Designing a nanobody against a single-stranded DNA-binding protein

A glutamate sits on a helix of the target, a single-stranded DNA-binding protein from Peptostreptococcaceae, offering its negative charge amid a lysine and several aromatic rings. The binder aimed at this site is a nanobody. Structures and effects on binding all come from computation, and none has been measured.

Target sequence: MNNVCLVGRLTKDPEFKYIPKSGTPVATFTIAIDRDYVNKEGQKETDFIPVEVMGKSAEYCASYITKGRLVALKGEIRVDSYTDKKTEEKKDIYESSYKDGNVFRK

Starting nanobody: QVQLQESGGGLVQPGGSLRLSCAASGSITPPLSMGWYRQPPGKQREWVATIHINGRTYYADSVKGRFAISRDNAKNTVYLQMNDLKPEDTAVYYCNAFEGLEYSWGQGTQVTVSS

The predicted pose of the binder on its target:
Amino acid sequence: MNNVCLVGRLTKDPEFKYIPKSGTPVATFTIAIDRDYVNKEGQKETDFIPVEVMGKSAEYCASYITKGRLVALKGEIRVDSYTDKKTEEKKDIYESSYKDGNVFRK
Amino acid sequence: QVQLQESGGGLVQPGGSLRLSCAASGSITPPLSMGWYRQPPGKQREWVATIHINGRTYYADSVKGRFAISRDNAKNTVYLQMNDLKPEDTAVYYCNAFEGLEYSWGQGTQVTVSS
């Protein structure tokens, strides 16, 4: 089982594209999630988690979700690998693949 | 439920132009996105272009620079201006709209580009 639940705020407006030929929409963004405790400087530390959304939910994201919006997500953790062009080293990116969620409004 | 009606298809010579229209009705709010797909003879339906309610446009690589999508939110209508048409643009063109978290599809309009 690969399942994650996240609540956080968008750091920027989503990037949006369509997969060629199929027209499947894809939205990508990063959410900021504060940790539950403060560090020794009295500041909360923040995790930045990349999120990929595909399909109908991506259409919604492109139209409604903007920087600073609070969202609740269900998804799975994915590990994507690439080669860094400068170092030619293989690098891993950990991201959440959206499966279900809500947009909170205030 | 959104209902879509395409128009503007027809026969045109290579290098010619056509403008497709698609009117959406039965919607309380403007669709979040409207777009065009096409199905060439004997091939799978493929994405052509999409325009979002915020005015952003997206194009398949094969039509960039030749096709222009636009919308009139007051009329709930999407347009596809097709310039420099080529025989490979021959297809049934389908309009779609995303509204109420669902996609709706039109019946299609035939575009034929032949010399």

Numbering is sequential along each chain and follows no antibody scheme. The target's glutamate is Glu59, flanked in the helical part of the site by Lys56, Tyr60, Ala62, Ser63 and Tyr64. Its Phe16 and Tyr18 lie on a strand, and Lys21 in a loop. Each variant is made from the running best, initially the starting nanobody, and compared with it. Substitutions are always in the binder.

Variant 1. Problem: What does Y103E do to the binder's predicted affinity? Solution: It lowers it sharply. Tyr103 in CDR3 rests against the target's Lys56 and Glu59 and hydrogen-bonds to the latter. With glutamate here, no reliable complex emerges, probably because the ring is gone and a negative charge faces Glu59.

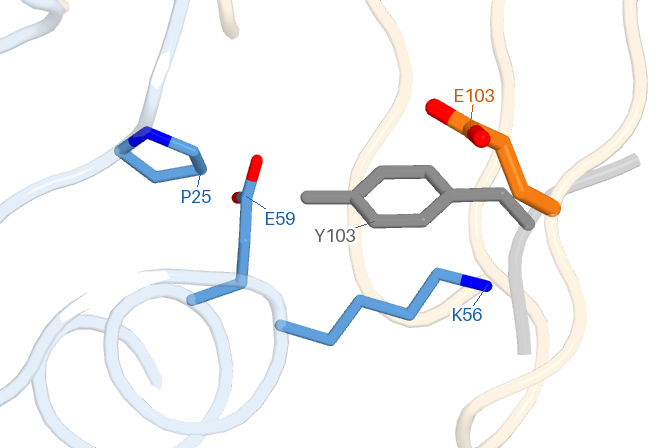
Y103E near the target's Lys56 and Glu59, with the old side chain gray, the new one orange and target residues blue. The close-ups each come from a single predicted structure, whose polar contacts are dashed; the text goes by what most predictions agree on, which may be fewer bonds.

Variant 2. Problem: Tell me whether the F98H variant gains or loses predicted affinity. Solution: It loses a great deal. Phe98 in CDR3 also lies against the target's Lys56 and Glu59, and histidine leaves the binder without a dependable pose. A smaller, more polar ring may cover the hydrocarbon stems of those side chains poorly.

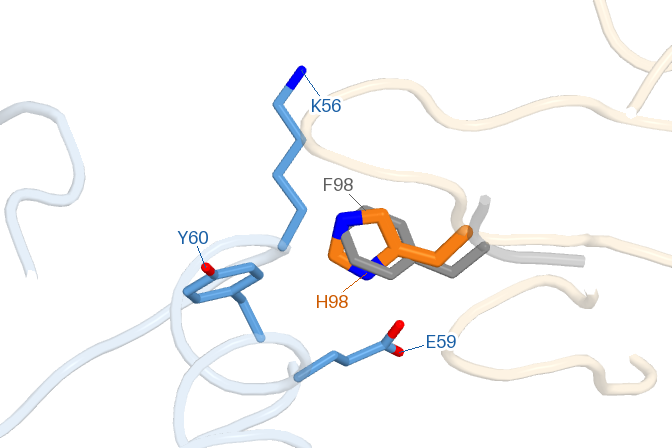
F98H beside the target's Lys56, Glu59 and Tyr60.

Variant 3. Problem: State whether L101M is favourable or unfavourable for modelled binding. Solution: Favourable, and it becomes the running best. Leu101 in CDR3 only grazes the target's Lys56 and Tyr60, whereas methionine settles against both, plausibly because its unbranched chain reaches further. The binder's framework Glu46 also gains a salt bridge to the target's Lys21.

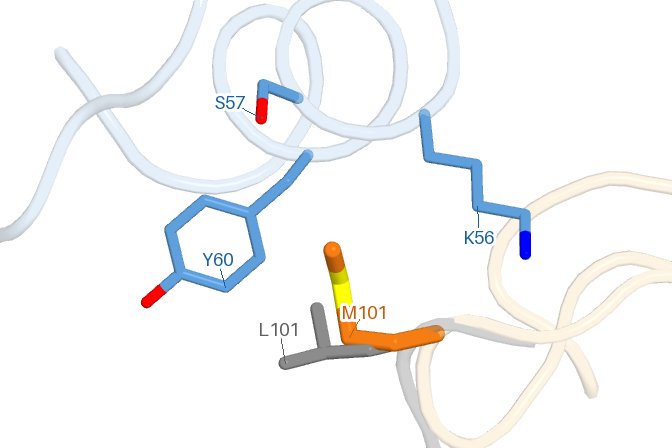
L101M beside the target's Lys56, Ser57 and Tyr60.

Variant 4. Problem: For the L32T variant, indicate the direction of any predicted change in binding. Solution: Downward. Leu32 in CDR1 leans on the target's Ser63 and Tyr64, which the shorter threonine scarcely reaches in this model. The binder's Glu46 and Trp47 also lose their hold on the target's Lys21, suggesting a shift across the interface.

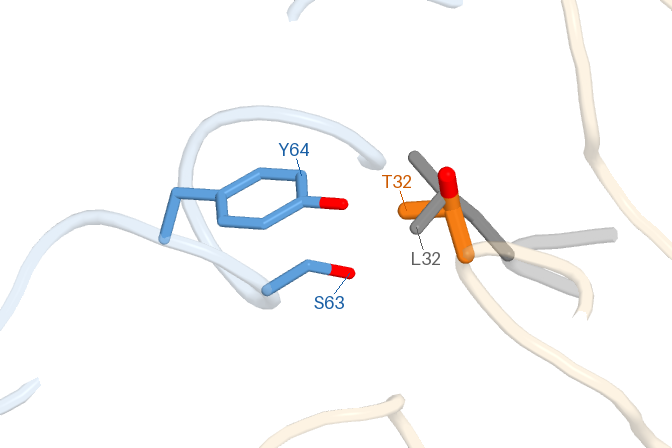
L32T beside the target's Ser63 and Tyr64.

Variant 5. Problem: If you tried T29L, what would you anticipate for binding? Solution: Essentially no predicted change, so the running best stands. Neither threonine nor leucine at this CDR1 position keeps in contact with the target, leaving the added hydrocarbon nothing to bury itself against.

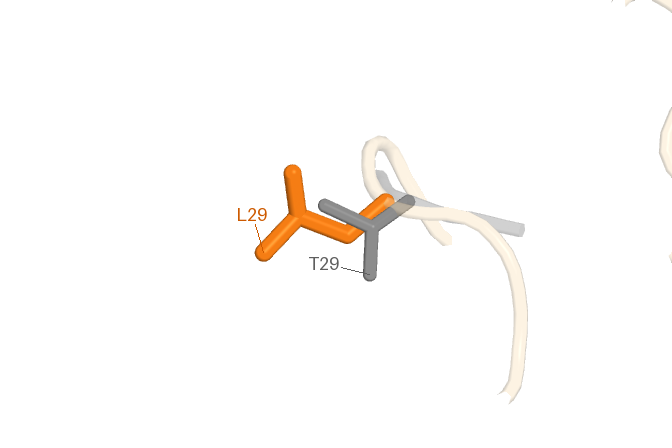
T29L, with no target residue near enough to draw.

Variant 6. Problem: What does S33N do to computed affinity? Solution: It lowers it. Ser33 in CDR1 hydrogen-bonds to the target's Glu59. Asparagine keeps that bond and adds one to the target's Ser63, but the binder's Glu46 parts from the target's Lys21. Fitting the larger side chain may displace the binder, so a local gain can cost more elsewhere.

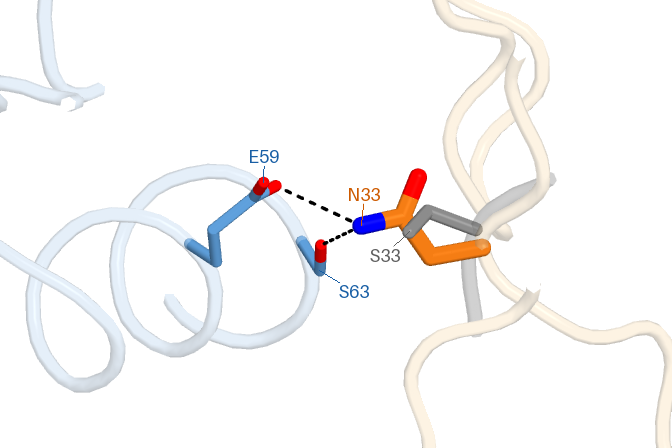
S33N near the target's Glu59 and Ser63, with the old binder laid onto the new pose.

Variant 7. Problem: Does the Y58R/F98L/Y103A variant gain or lose predicted affinity? Solution: It loses heavily, and no trustworthy pose remains. Three rings disappear: Tyr58 in CDR2, which lies on the target's Phe16 and Tyr18, and the CDR3 pair covering the target's Lys56 and Glu59. Lost aromatic packing is a likely cause, though the blame cannot be divided.

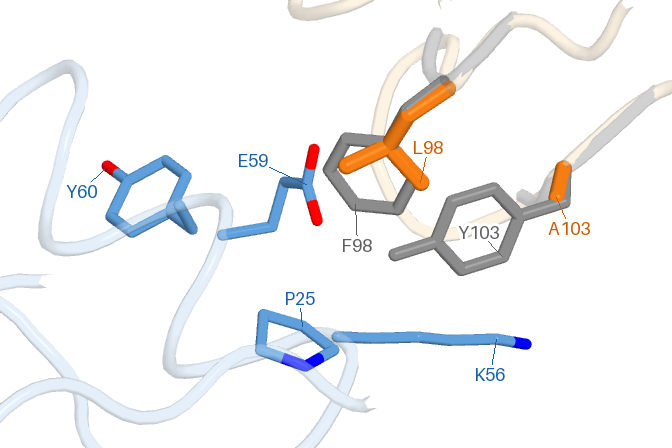
F98L/Y103A near the target's Lys56, Glu59 and Tyr60, laid onto the earlier design's pose.

Variant 8. Problem: State whether T50L/Y58D/Y103L is favourable or unfavourable in the model. Solution: Strongly unfavourable, with no convincing complex. Leucine enlarges CDR2's Thr50, which touches the target's Tyr18. Aspartate puts a charge where a ring met the target's Phe16 and Tyr18, and Leu103 lacks tyrosine's ring and hydroxyl. Any of these could contribute.

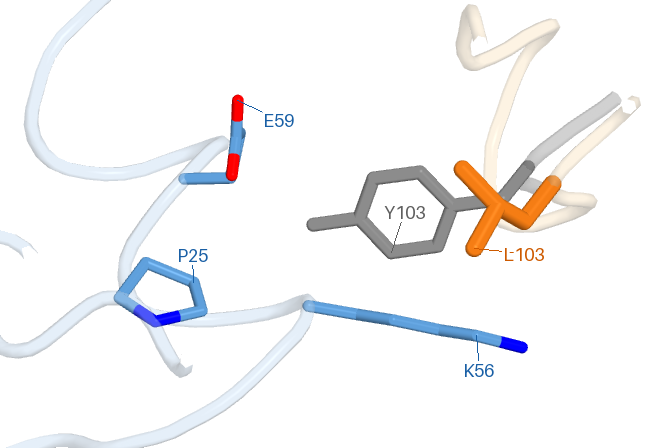
Y103L near the target's Lys56 and Glu59, laid onto the earlier design's pose.

Variant 9. Problem: For L32T/G55L/Y58F, which way, if any, does predicted binding move? Solution: Upward, and all three substitutions enter the running best. Thr32 now sits against the target's Ser63 and hydrogen-bonds to it. Phe58 preserves the packing on the target's Phe16 and Tyr18, while position 55 in CDR2 has no lasting contact before or after. The binder's His52 gains packing on the target's Ala62. Since L32T alone is a setback, its effect seems to depend on its neighbours, and no single substitution earns the credit.

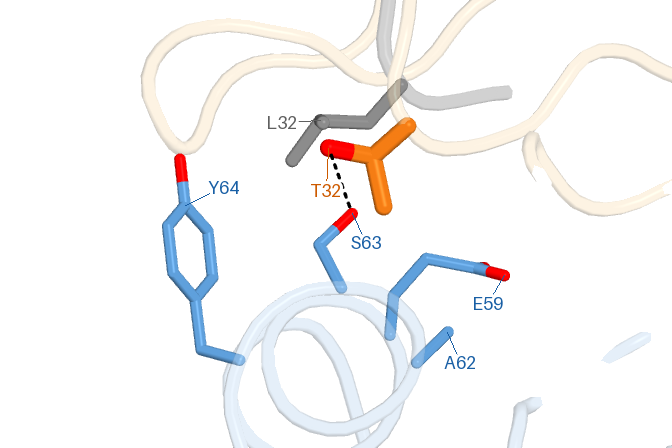
L32T near the target's Glu59, Ala62, Ser63 and Tyr64.

Variant 10. Problem: If you tried H52L, what outcome would you anticipate? Solution: A steep predicted decline. His52 in CDR2 fits against the target's Phe16 and Ala62 and hydrogen-bonds to its Tyr18. Leucine keeps the packing but cannot make the bond. The binder's Met101 also leaves the target's Tyr60, and new contacts with the target's Tyr64 do not compensate. Histidine's combination of compact ring and polar nitrogens appears to matter.

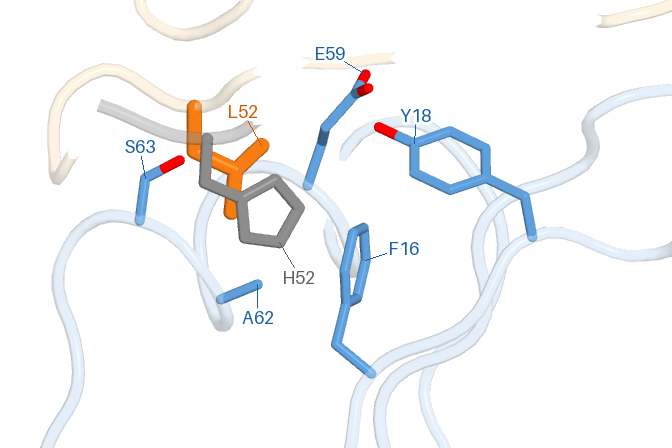
H52L among the target's Phe16, Tyr18 and Ala62.

Variant 11. Problem: What does R56F/F98S/E102M do to predicted affinity? Solution: It lowers it greatly, leaving no credible pose. The binder's Arg56 in CDR2 only brushes the target around Pro14 and Phe16. The likelier costs are in CDR3, where Phe98 covers the target's Lys56, Glu59 and Tyr60, and Glu102 forms a salt bridge with that lysine. Serine lacks the ring and methionine the charge.

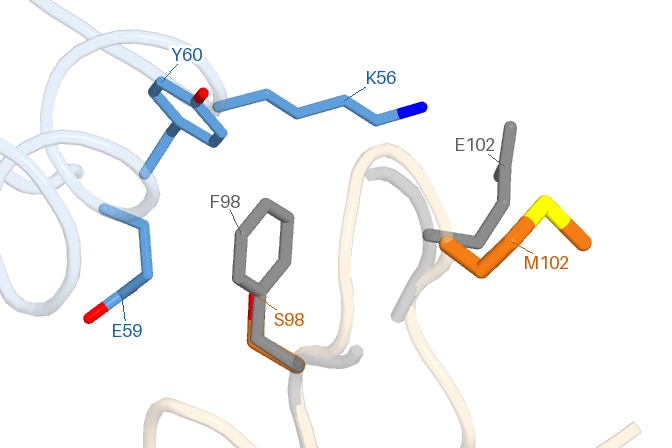
F98S/E102M near the target's Lys56, Glu59 and Tyr60, laid onto the earlier design's pose.

Variant 12. Problem: Tell me whether the I53R variant gains or loses modelled affinity. Solution: It gains, and becomes the running best. Ile53 in CDR2 makes only glancing contact with the target's Ser63. Arginine hydrogen-bonds to the target's Tyr64, apparently because its long chain carries a donor far enough to meet it.

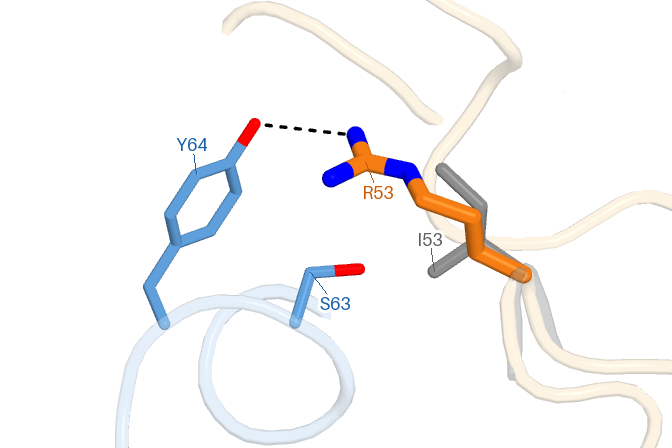
I53R beside the target's Ser63 and Tyr64.

Variant 13. Problem: Is H52Y/R56F/F58L predicted to be favourable or unfavourable? Solution: Very unfavourable, and the binder finds no reliable placement. Tyrosine may be too large for His52's place by the target's Phe16 and Ala62, while Leu58 removes a ring from the target's Phe16 and Tyr18. The share due to replacing the binder's loosely engaged Arg56 is unknown.

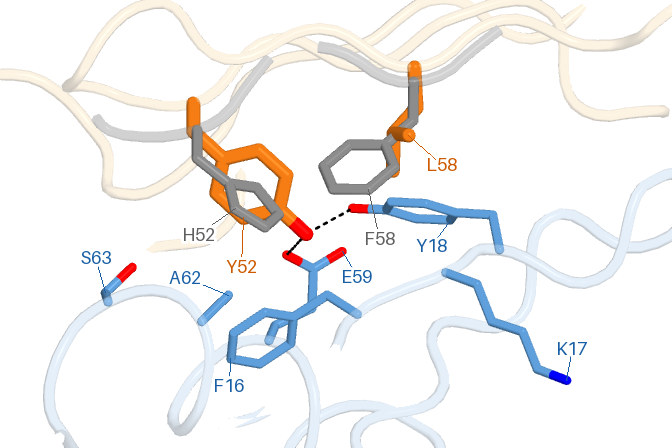
H52Y/F58L near the target's Phe16, Tyr18 and Ala62.

Variant 14. Problem: For T50S/R53S/F98S, indicate the direction of any computed change in binding. Solution: Steeply downward. Ser50 still touches the target's Tyr18, but Ser53 loses arginine's bond to the target's Tyr64. Ser98 trades broad packing on the helix for a hydrogen bond to the target's Glu59, and the binder's Thr32 lets go of the target's Ser63. Together, the smaller side chains probably leave the interface underfilled.

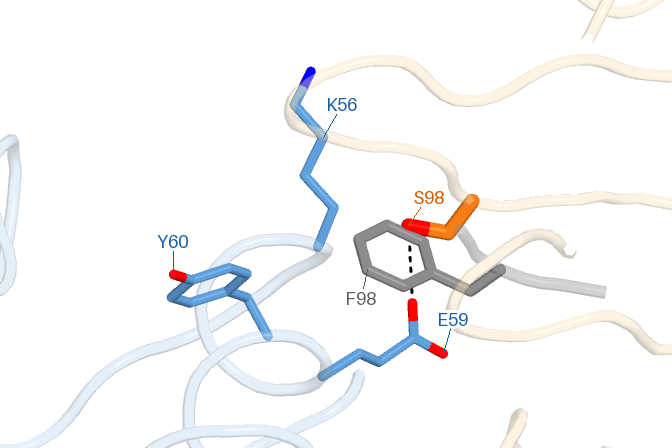
F98S beside the target's Lys56, Glu59 and Tyr60.

Variant 15. Problem: If you tried R53Q, what would you expect for binding? Solution: A large predicted decline. Arginine's bond to the target's Tyr64 vanishes, and glutamine finds no stable partner. The binder's Thr32 also separates from the target's Ser63. Polarity alone seems insufficient, with arginine's reach or charge making the difference.

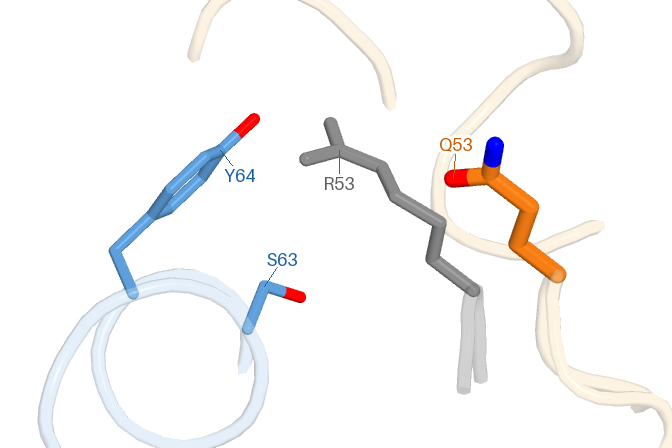
R53Q beside the target's Ser63 and Tyr64.

Variant 16. Problem: What does T29L do to the predicted affinity of the present running best? Solution: Nothing meaningful, and it is not kept. Thr29 has no lasting target contact, and leucine just skims the target's Tyr64, apparently too lightly to count.

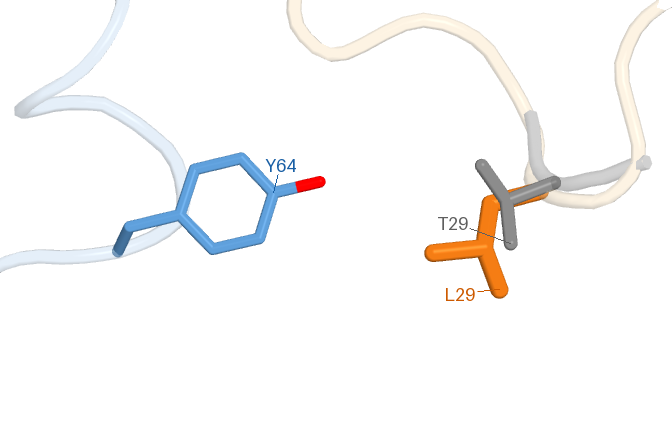
T29L near the target's Tyr64.

Variant 17. Problem: Tell me whether the T50S variant gains or loses computed affinity. Solution: It loses a lot. Both residues touch the target's Tyr18, so local contacts do not explain the drop. Further away, the binder's Thr32 releases the target's Ser63, and its Ser33 no longer packs against the target's Glu59. Threonine's methyl group may help seat the whole binder.

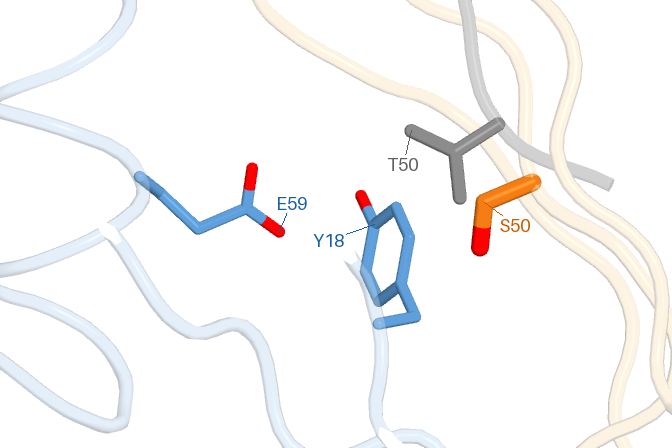
T50S near the target's Tyr18 and Glu59.

Variant 18. Problem: State whether Y103F is favourable or unfavourable for predicted binding. Solution: Neither; it looks neutral, so tyrosine stays. Phenylalanine gives up the hydrogen bond to the target's Glu59 but still covers that residue and the target's Lys56. Set beside Y103E, this suggests that the ring matters more than the hydroxyl.

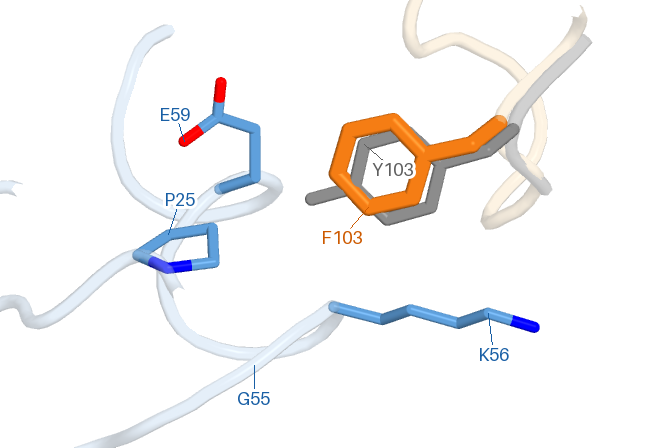
Y103F beside the target's Lys56 and Glu59.

Variant 19. Problem: For S33T/R53I/E99G, which way, if any, does modelled binding move? Solution: Far downward. Thr33 retains serine's contacts with the target's Glu59, but Ile53 and CDR3's Gly99 both forfeit hydrogen bonds to the target's Tyr64. The binder also loses its bond to the target's Ser63 and its salt bridge to Lys21. Releasing Tyr64 is a plausible cause, though the substitutions are not separated here.

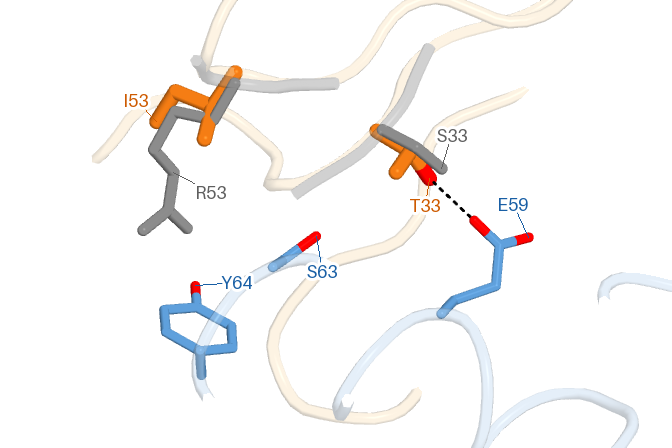
S33T/R53I near the target's Glu59, Ser63 and Tyr64.

The best design overall is variant 12, which carries L32T/I53R/G55L/Y58F/L101M. It is predicted to bind far better than the starting nanobody, and its interface is modelled with confidence.

Final nanobody: QVQLQESGGGLVQPGGSLRLSCAASGSITPPTSMGWYRQPPGKQREWVATIHRNLRTFYADSVKGRFAISRDNAKNTVYLQMNDLKPEDTAVYYCNAFEGMEYSWGQGTQVTVSS

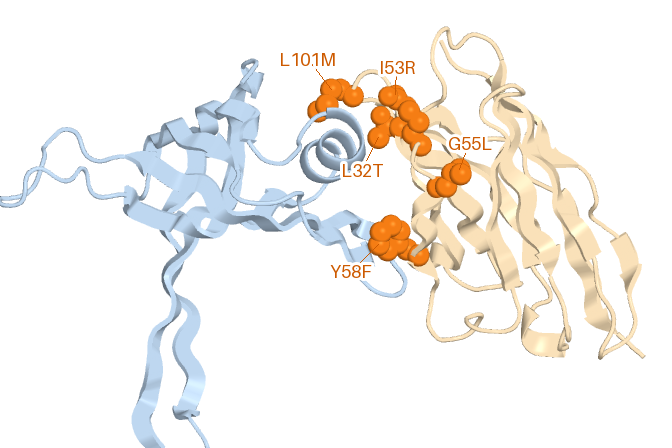
The whole final complex, with the target pale blue, the binder pale orange and side chains that differ from the start as orange spheres.

What does this target want from a binder? Over its Lys56, Glu59 and Tyr60, the predictions favour phenylalanine at binder position 98, methionine at 101 and an aromatic ring at 103, with or without a hydroxyl. The binder's Glu102 supplies a salt bridge to Lys56, and its small Ser33 bonds to Glu59. For the target's Tyr64 they favour the long Arg53, accompanied by Glu99, while Thr32 suits the target's Ser63 in the company of Leu55 and Phe58.

Against the target's Phe16 and Tyr18, the favoured set is threonine at binder position 50, histidine at 52 and a ring at 58. The framework's Glu46 and Trp47 hold the target's Lys21 loop, and position 29 looks tolerant. The predictions disfavour stripping out the interface rings, placing an acid at 103, shrinking 50 or 53, swapping His52 for leucine, and accepting an extra hydrogen bond, as with Asn33, at the expense of contacts elsewhere.